# Side-chain replacements in a minibinder against an archaeal DUF3303 protein

The target was a DUF3303 domain-containing protein from Candidatus Woesearchaeota.

Target sequence: MGILFKTYNGKHQLHLYQETWRFADKKDLDSVLSLFSPLEMKKIKMKNVGNFMELEFGGVIVECADLKDLKQKFSLLAEMKDKFQKMVEQKKK

Starting binder sequence: SEALDEFIKTVAEILKHYAKGASESQLERYVRLIVSLAKENGRAARIFSLKDVDLLMFADWEEDKKGNIFLEILVFPFPKPGANQ

Computed backbone of the complex, before any changes:
């Protein structure tokens, strides 16, 4: 996953580029959605695809309160991307 | 500054996700290098080849008229298929 780290006067951001992820577990989907403000949520398209919930990110920004928050939010996003990638690899088999 | 130093260390710690075999001190040296080059030149790009991954890193450094520093670090990992290049 390519990721942009930005800092300005102790304020930090993660920028996610345009990507499409699928989730099998609603709890995982809800965890990711909880990272975004209502304004950023407008940049996200969501639909059902078979037994999966699909998110399309349109270049979204995650605000981080401090560096601890930055690490935690990155870890969540990385875990969810890893789960999606494993799902894709299994389907191509 | 202390805040920038802590940000750099945090990015290096995060990069262990992509380069699990690399030491944090090695990753910190790479992050500090790209930031130093960006500070000198406004922007920099480098490929850092590690045991299991190549990291393509970009950094942009800007100062506004008030002296505030904007730093951006963009990382693309390219995993190697179980071997060093």
């Amino acid at each position: 996953m390519g990721i942009l780290f930005k800092t300005y006067n102790g304020k930090h951001q993660l920028h996610l580029y345009q990507e499409t992820w699928r989730f099998a577990d609603k709890k995982d989907l809800d965890s990711v959605l909880s990272l975004f403000s209502p304004l950023e949520m407008k940049k996200i398209k969501m639909k059902n695809v078979g037994n999966f919930m699909e998110l399309e990110f349109g270049g979204v920004i995650v605000e981080c309160a401090d560096l601890k928050d930055l690490k935690q939010k990155f870890s969540l996003l990385a875990e969810m991307k890893d789960k999606f990638q494993k799902m894709v690899e299994q389907k191509k088999k | 500054s202390e805040a920038l130093d802590e940000f750099i260390k945090t990015v290096a710690e995060i990069l262990k996700h992509y380069a699990k075999g690399a030491s944090e001190s090695q990753l910190e040296r790479y992050v500090r290098l790209i930031v130093s080059l960006a500070k000198e030149n406004g922007r920099a790009a480098r490929i850092f080849s590690l045991k299991d991954v190549d990291l393509l890193m970009f950094a942009d450094w800007e100062e506004d008229k008030k002296g505030n520093i904007f730093l951006e670090i963009l990382v693309f990992p390219f995993p190697k298929p179980g071997a060093n290049q």

All structures were computed, and the effect of each replacement was inferred from how a prediction model scored the interface, with nothing measured.

## Helix 1 and nearby positions

The first candidate carried F7E/I14V in the binder's helix 1 and was far inferior to the starting design by the score. Binder F7 had packed against target F5, K6, T7 and L67, and binder I14 against target F5, L70, K71 and F74. The model could no longer place the binder reliably. A charge in a largely nonpolar site and a shorter side chain at position 14 could each have contributed.

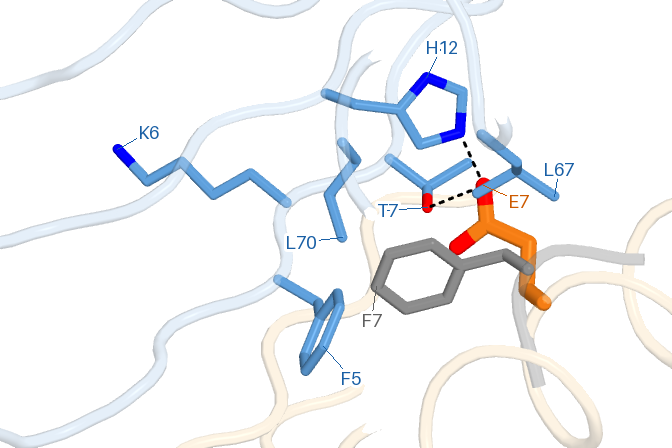
Binder replacement F7E near target F5, K6, T7, H12, L67 and L70, with the old side chain in gray, the new one in orange and target residues in blue. The close-ups each come from a single predicted structure, whose polar contacts are dashed; the description keeps to bonds found in a majority of the models.

With F7I/E72K, predicted affinity was essentially unchanged, and the starting design was retained. Binder I7 still reached target F5, T7 and L67, and met H12 in place of K6. On binder strand 3, E72 had formed a salt bridge with target K6 and packed against target L4, whereas K72 only packed against K6. The salt bridge thus appeared dispensable in this combination, although opposing effects of the two replacements could have cancelled.

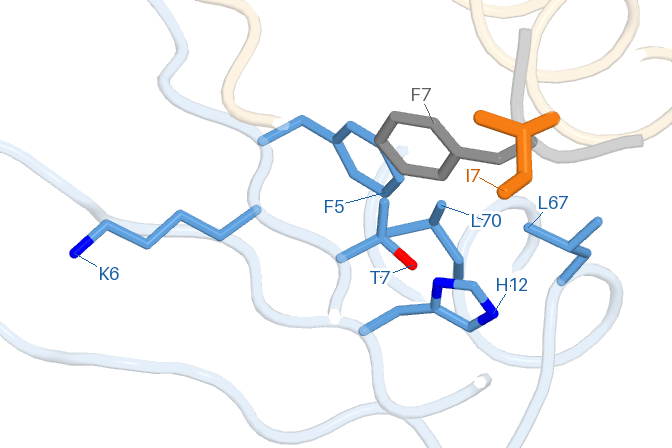
Binder F7I with target F5, K6, T7, H12, L67 and L70.

Y18L, also in helix 1, was predicted to impair binding. The binder's tyrosine had packed against target F74 and formed a hydrogen bond to the backbone of target M1. Leucine lay against target I3 instead. Lacking both the ring and the hydroxyl, it probably could not link the target's helix and N-terminus as tyrosine had.

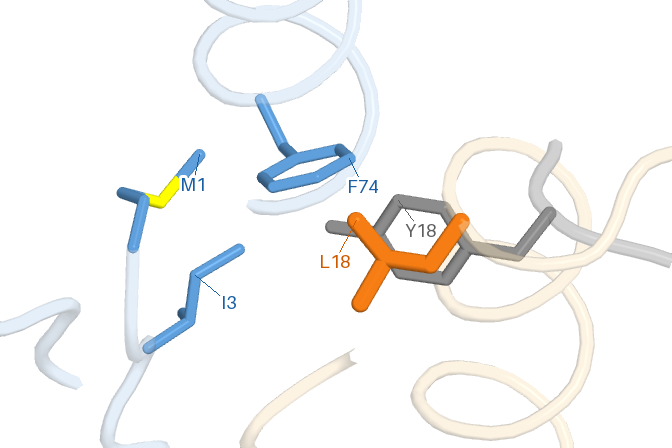
Binder Y18L with target M1, I3 and F74.

Predicted affinity fell sharply with F7S, and no dependable arrangement of the complex emerged. Serine is too small and polar to fill the space that binder F7 occupied between the target's strand and L67. Made alone, this replacement suggested that helix 1 depended on nonpolar bulk here.

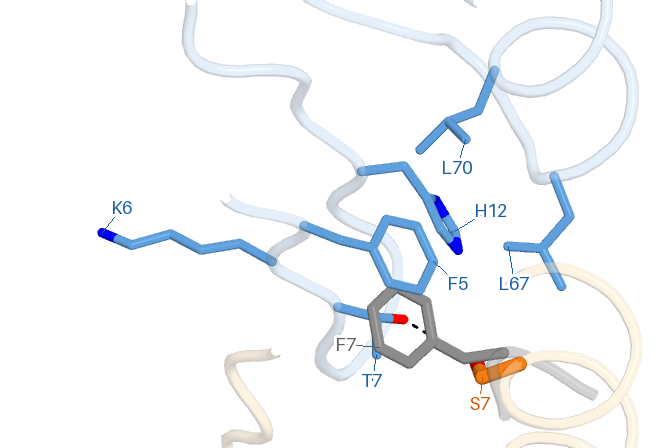
Binder F7S with target F5, K6, T7, H12, L67 and L70.

The Q26E candidate was about level with the starting design by the score and was not kept. Neither residue at this position in binder helix 2 touched the target consistently. The hydrogen bond from binder Y18 to target M1 also disappeared, so that bond alone may not explain the earlier result with Y18L.

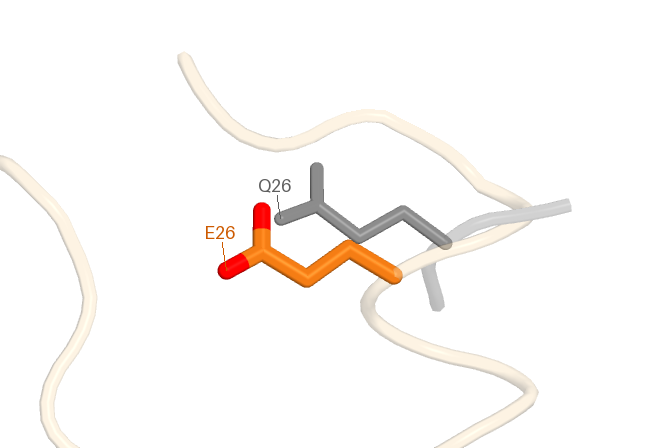
Binder Q26E, with no target residue close enough to be drawn.

F7L/E13L was expected to be a weaker binder than the starting design. Of the phenylalanine's partners, binder L7 kept only target T7. Further along helix 1, binder L13 merely grazed target K71, with which E13 had formed a salt bridge. Reduced packing and the lost charge pair were both plausible causes.

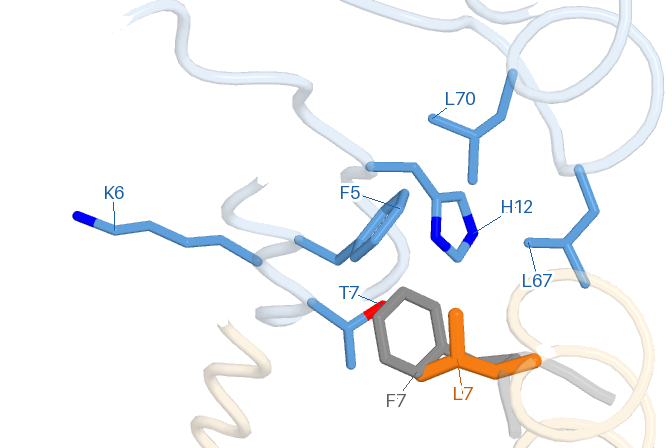
Binder F7L with target F5, K6, T7, H12, L67 and L70.

## The target's N-terminus and the surface around F74

Predicted affinity rose with H17Y/F76W, which became the best design so far. In helix 1, binder H17 had rested on target F74 and A78; tyrosine kept these partners and extended to target D82, adding packing and a hydrogen bond. On strand 3, binder W76 retained the phenylalanine's contact with target G2 and also reached target Y17. Both larger rings seemed to engage surface that had been out of reach, but their contributions were not separated.

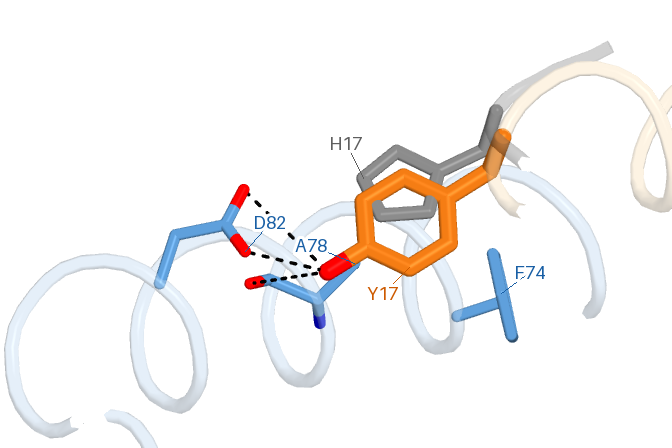
Binder H17Y with target F74, A78 and D82.

Adding P77W to that design was predicted to impair binding severely. At the end of binder strand 3, proline had packed against target M1. Tryptophan covered target M1, G2 and I3 and made a backbone hydrogen bond with M1. Elsewhere, however, the hydrogen bonds from binder Y18 to target M1 and from binder D64 to target Y8 vanished, as did the packing of binder F70 on target K6. The bulky ring may have gained its local contacts by shifting the binder out of a better overall fit.

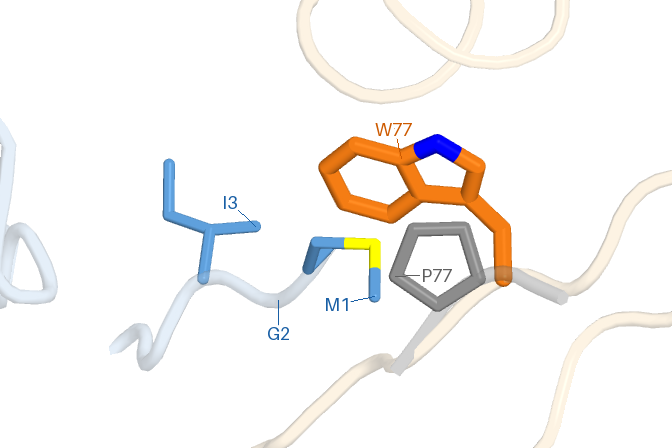
Binder P77W with target M1, G2 and I3, the old binder being laid onto the new pose.

## Strand 3 and helix 1 along the target's strand

The L71Y candidate was inferior to the best design so far by the score. This strand 3 position kept its backbone hydrogen bond with target T7, and the tyrosine added packing against that residue. Binder N68 gained hydrogen bonds to target Y8 and N9, while binder D64 lost its bond to Y8 and binder F7 lost contact with target K6. These mixed changes did not clearly explain the outcome.

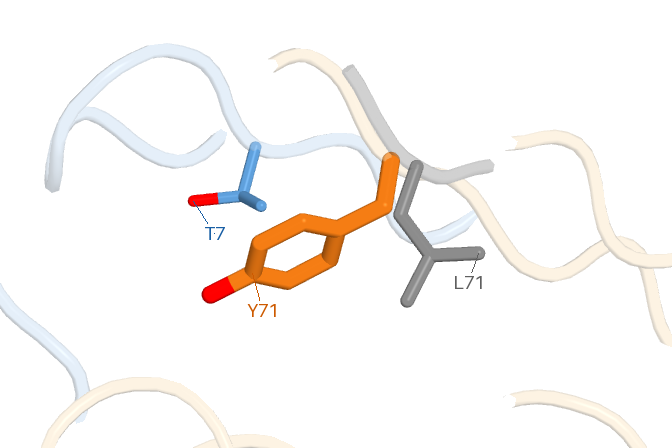
Binder L71Y with target T7.

Predicted affinity was much lower for I69L/I73E, both on strand 3. Binder I69 had only brushed target T7, Y8 and N9, whereas binder I73 had paired with target F5 through the backbone. The candidate yielded no reliable bound structure. Glutamate favors strands less than isoleucine and may have placed a charge in nonpolar surroundings, but a cost from I69L could not be excluded.

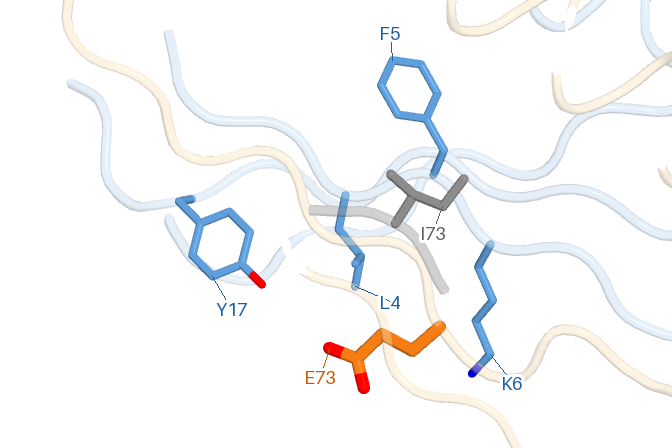
Binder I73E with target L4, F5, K6 and Y17, the variant being laid onto the earlier design's pose.

F7L, this time alone, was expected to be a much weaker binder than the best design so far. Binder F7 had packed against target F5, K6 and T7, but leucine touched only target L67. The hydrogen bonds from binder Y17 to target D82 and from binder Y18 to target M1 were lost too, suggesting that the whole helix sat differently. Since isoleucine had been tolerated alongside E72K, shape probably mattered here in addition to hydrophobicity.

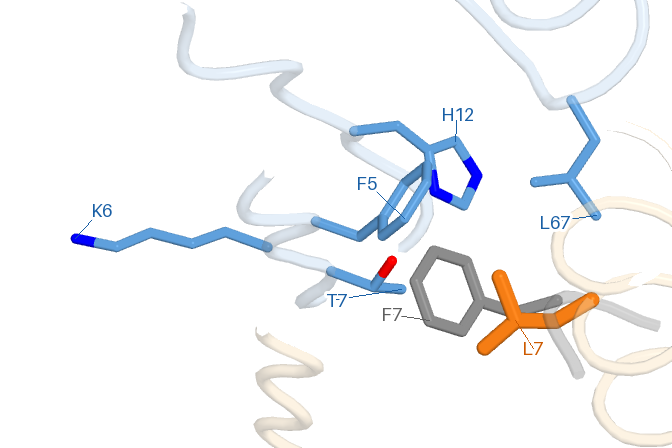
Binder F7L with target F5, K6, T7, H12 and L67.

Y17T/I73V brought a large fall in predicted affinity. The short binder T17 reached target F74 but neither A78 nor D82, forfeiting the tyrosine's hydrogen bond. Binder V73 preserved the backbone bond to target F5, although packing between binder V75 and target F5 was lost. The reduced reach at position 17 was the more visible change, but the smaller valine may also have loosened the fit.

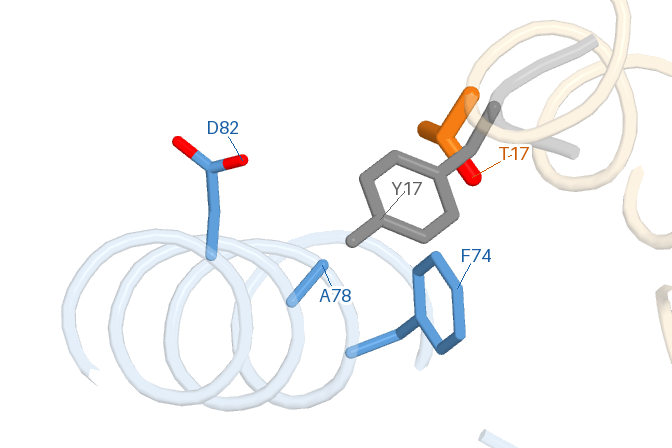
Binder Y17T with target F74, A78 and D82.

## The target's Y8 and the adjoining strand

By the score, D64A/I69L was greatly inferior to the best design so far. On binder strand 2, D64 had formed a hydrogen bond with target Y8, and alanine made no consistent contact. Binder L69 now packed against target T7, while binder F7 lost target F5 and K6. Removing the hydrogen bond may have been costly, but I69L had appeared in another low-scoring candidate and could also have been responsible.

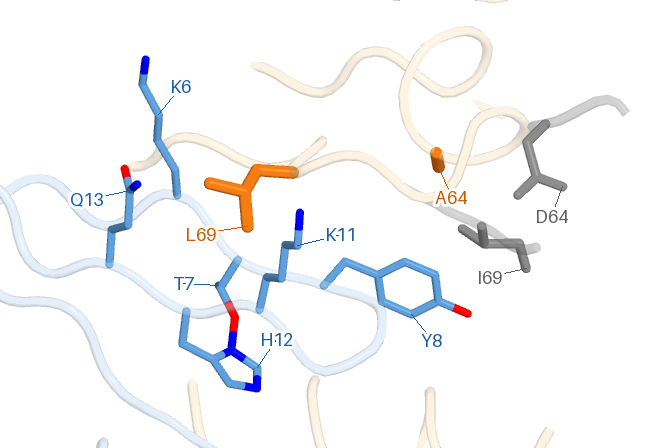
Binder I69L and D64A with target K6, T7, Y8, K11, H12 and Q13, the old binder being laid onto the new pose.

N68Y/L74E, on strand 3, was predicted to improve binding and was carried forward with H17Y/F76W. Binder Y68 packed against target Y8 and N9, as asparagine had, and binder D64 gained packing on Y8. Binder E74 kept the leucine's contacts with target L4 and Y17 and added a hydrogen bond to the latter. Glutamate plausibly suited this site because its methylene groups could pack while its carboxylate accepted a bond from the tyrosine hydroxyl. Neither replacement was tested alone.

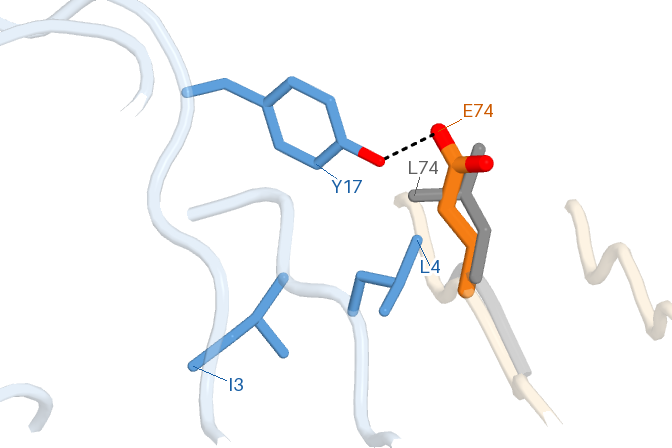
Binder L74E with target I3, L4 and Y17.

For E6L/F70Q, predicted affinity dropped far below that of the new best design. Binder E6 in helix 1 had made only marginal contact with target L67, while binder F70 on strand 3 had packed against target K6 and Y8. The model found no convincing placement for the candidate. A polar amide may have been a poor substitute for the ring, though E6L could have contributed.

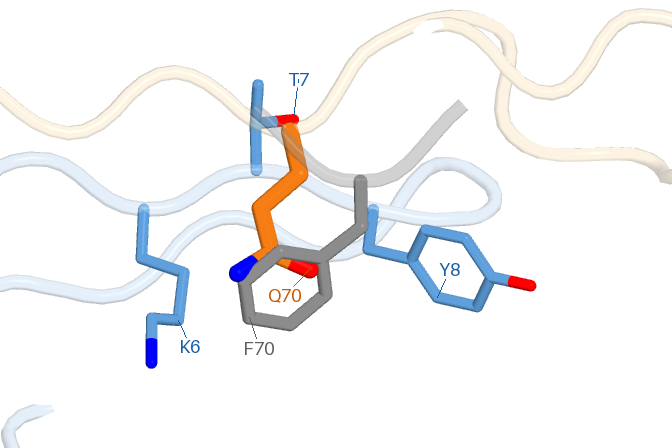
Binder F70Q with target K6, T7 and Y8.

The single replacement F70E was predicted to impair binding greatly. The binder's glutamate only skimmed target F5, T7 and Y8, and the neighboring binder D64 lost both its hydrogen bond and its packing with target Y8. No salt bridge formed with target K6. The site apparently called for nonpolar contact with the lysine's hydrocarbon chain and the tyrosine's ring.

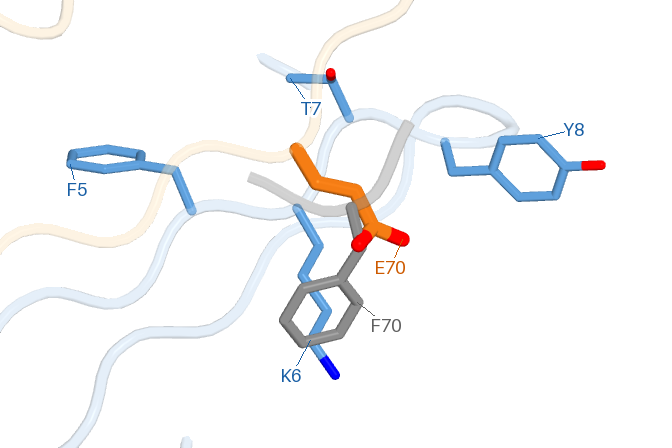
Binder F70E with target F5, K6, T7 and Y8.

Predicted affinity was higher with F70L, and this candidate became the best design so far. Binder L70 packed against target K6 and Y8, just as phenylalanine had. Together with the glutamine and glutamate results, this suggested a preference for a hydrophobic side chain that need not be aromatic. The contacts did not reveal why leucine was favored over phenylalanine.

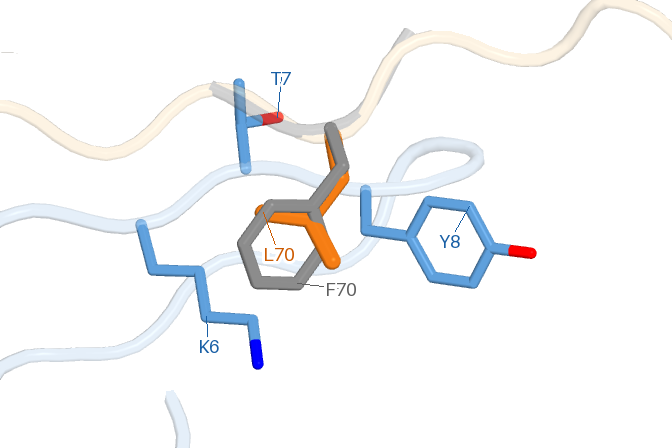
Binder F70L with target K6, T7 and Y8.

## Helix 1 beside the target's F5 and T7

The L4K/V11L candidate was expected to be a far weaker binder than the best design so far. Binder L4 had lightly touched target T7, and lysine made no persistent contact. Binder L11 packed against target F5 as valine had, but binder E13 and I14 both lost contact with target K71, breaking the salt bridge. The larger residue at position 11 may have displaced the helix, or lysine may have disturbed its packing.

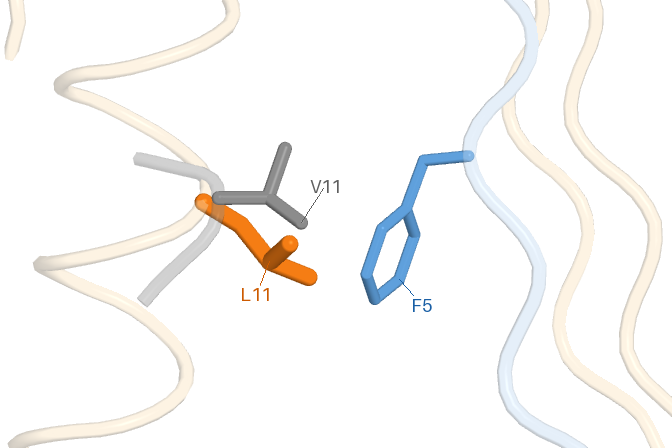
Binder V11L with target F5.

## The interface as a whole

The best design overall carried H17Y/N68Y/F70L/L74E/F76W. It was far superior to the starting design by the score, and its interface was predicted with confidence.

Final binder sequence: SEALDEFIKTVAEILKYYAKGASESQLERYVRLIVSLAKENGRAARIFSLKDVDLLMFADWEEDKKGYILLEIEVWPFPKPGANQ

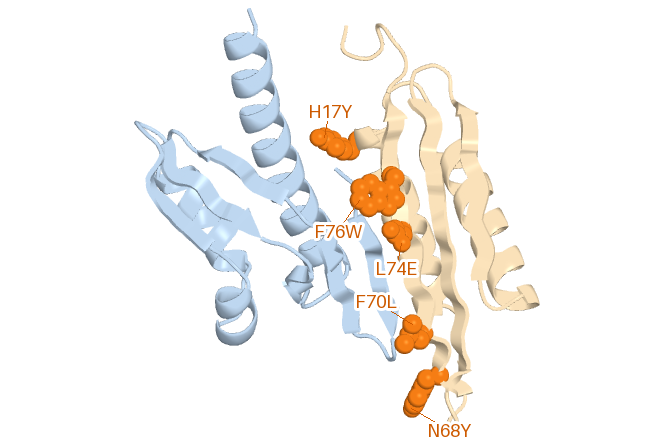
The final complex, with the target in pale blue, the binder in pale orange and the side chains that differ from the start as orange spheres.

The predictions favored a binder that paired with the target's N-terminal strand while laying a helix across target F5, L67, K71 and F74. On that helix, phenylalanine at binder position 7 was the safest choice, supported by T10, V11 and I14, with E13 pairing with target K71. Tyrosine suited binder position 17, where it reached target D82, and position 18, where it linked target F74 and M1.

On strand 3, binder L71, I73 and V75 supplied backbone hydrogen bonds to target T7, F5 and I3. The predictions favored a hydrophobic residue at binder position 70, with leucine the best of those tried, and retained binder D64 as a hydrogen-bond partner for target Y8. Binder E74 and W76 against target Y17, and binder Y68 beside target N9, belonged to favorable pairs of replacements, although their individual value remained unresolved.

The predictions argued against serine or leucine at binder position 7, leucine at 18, polar or charged residues at 70, and large aromatic residues at 71 or 77. New local contacts were not enough when the fit was lost elsewhere along the helix or strand.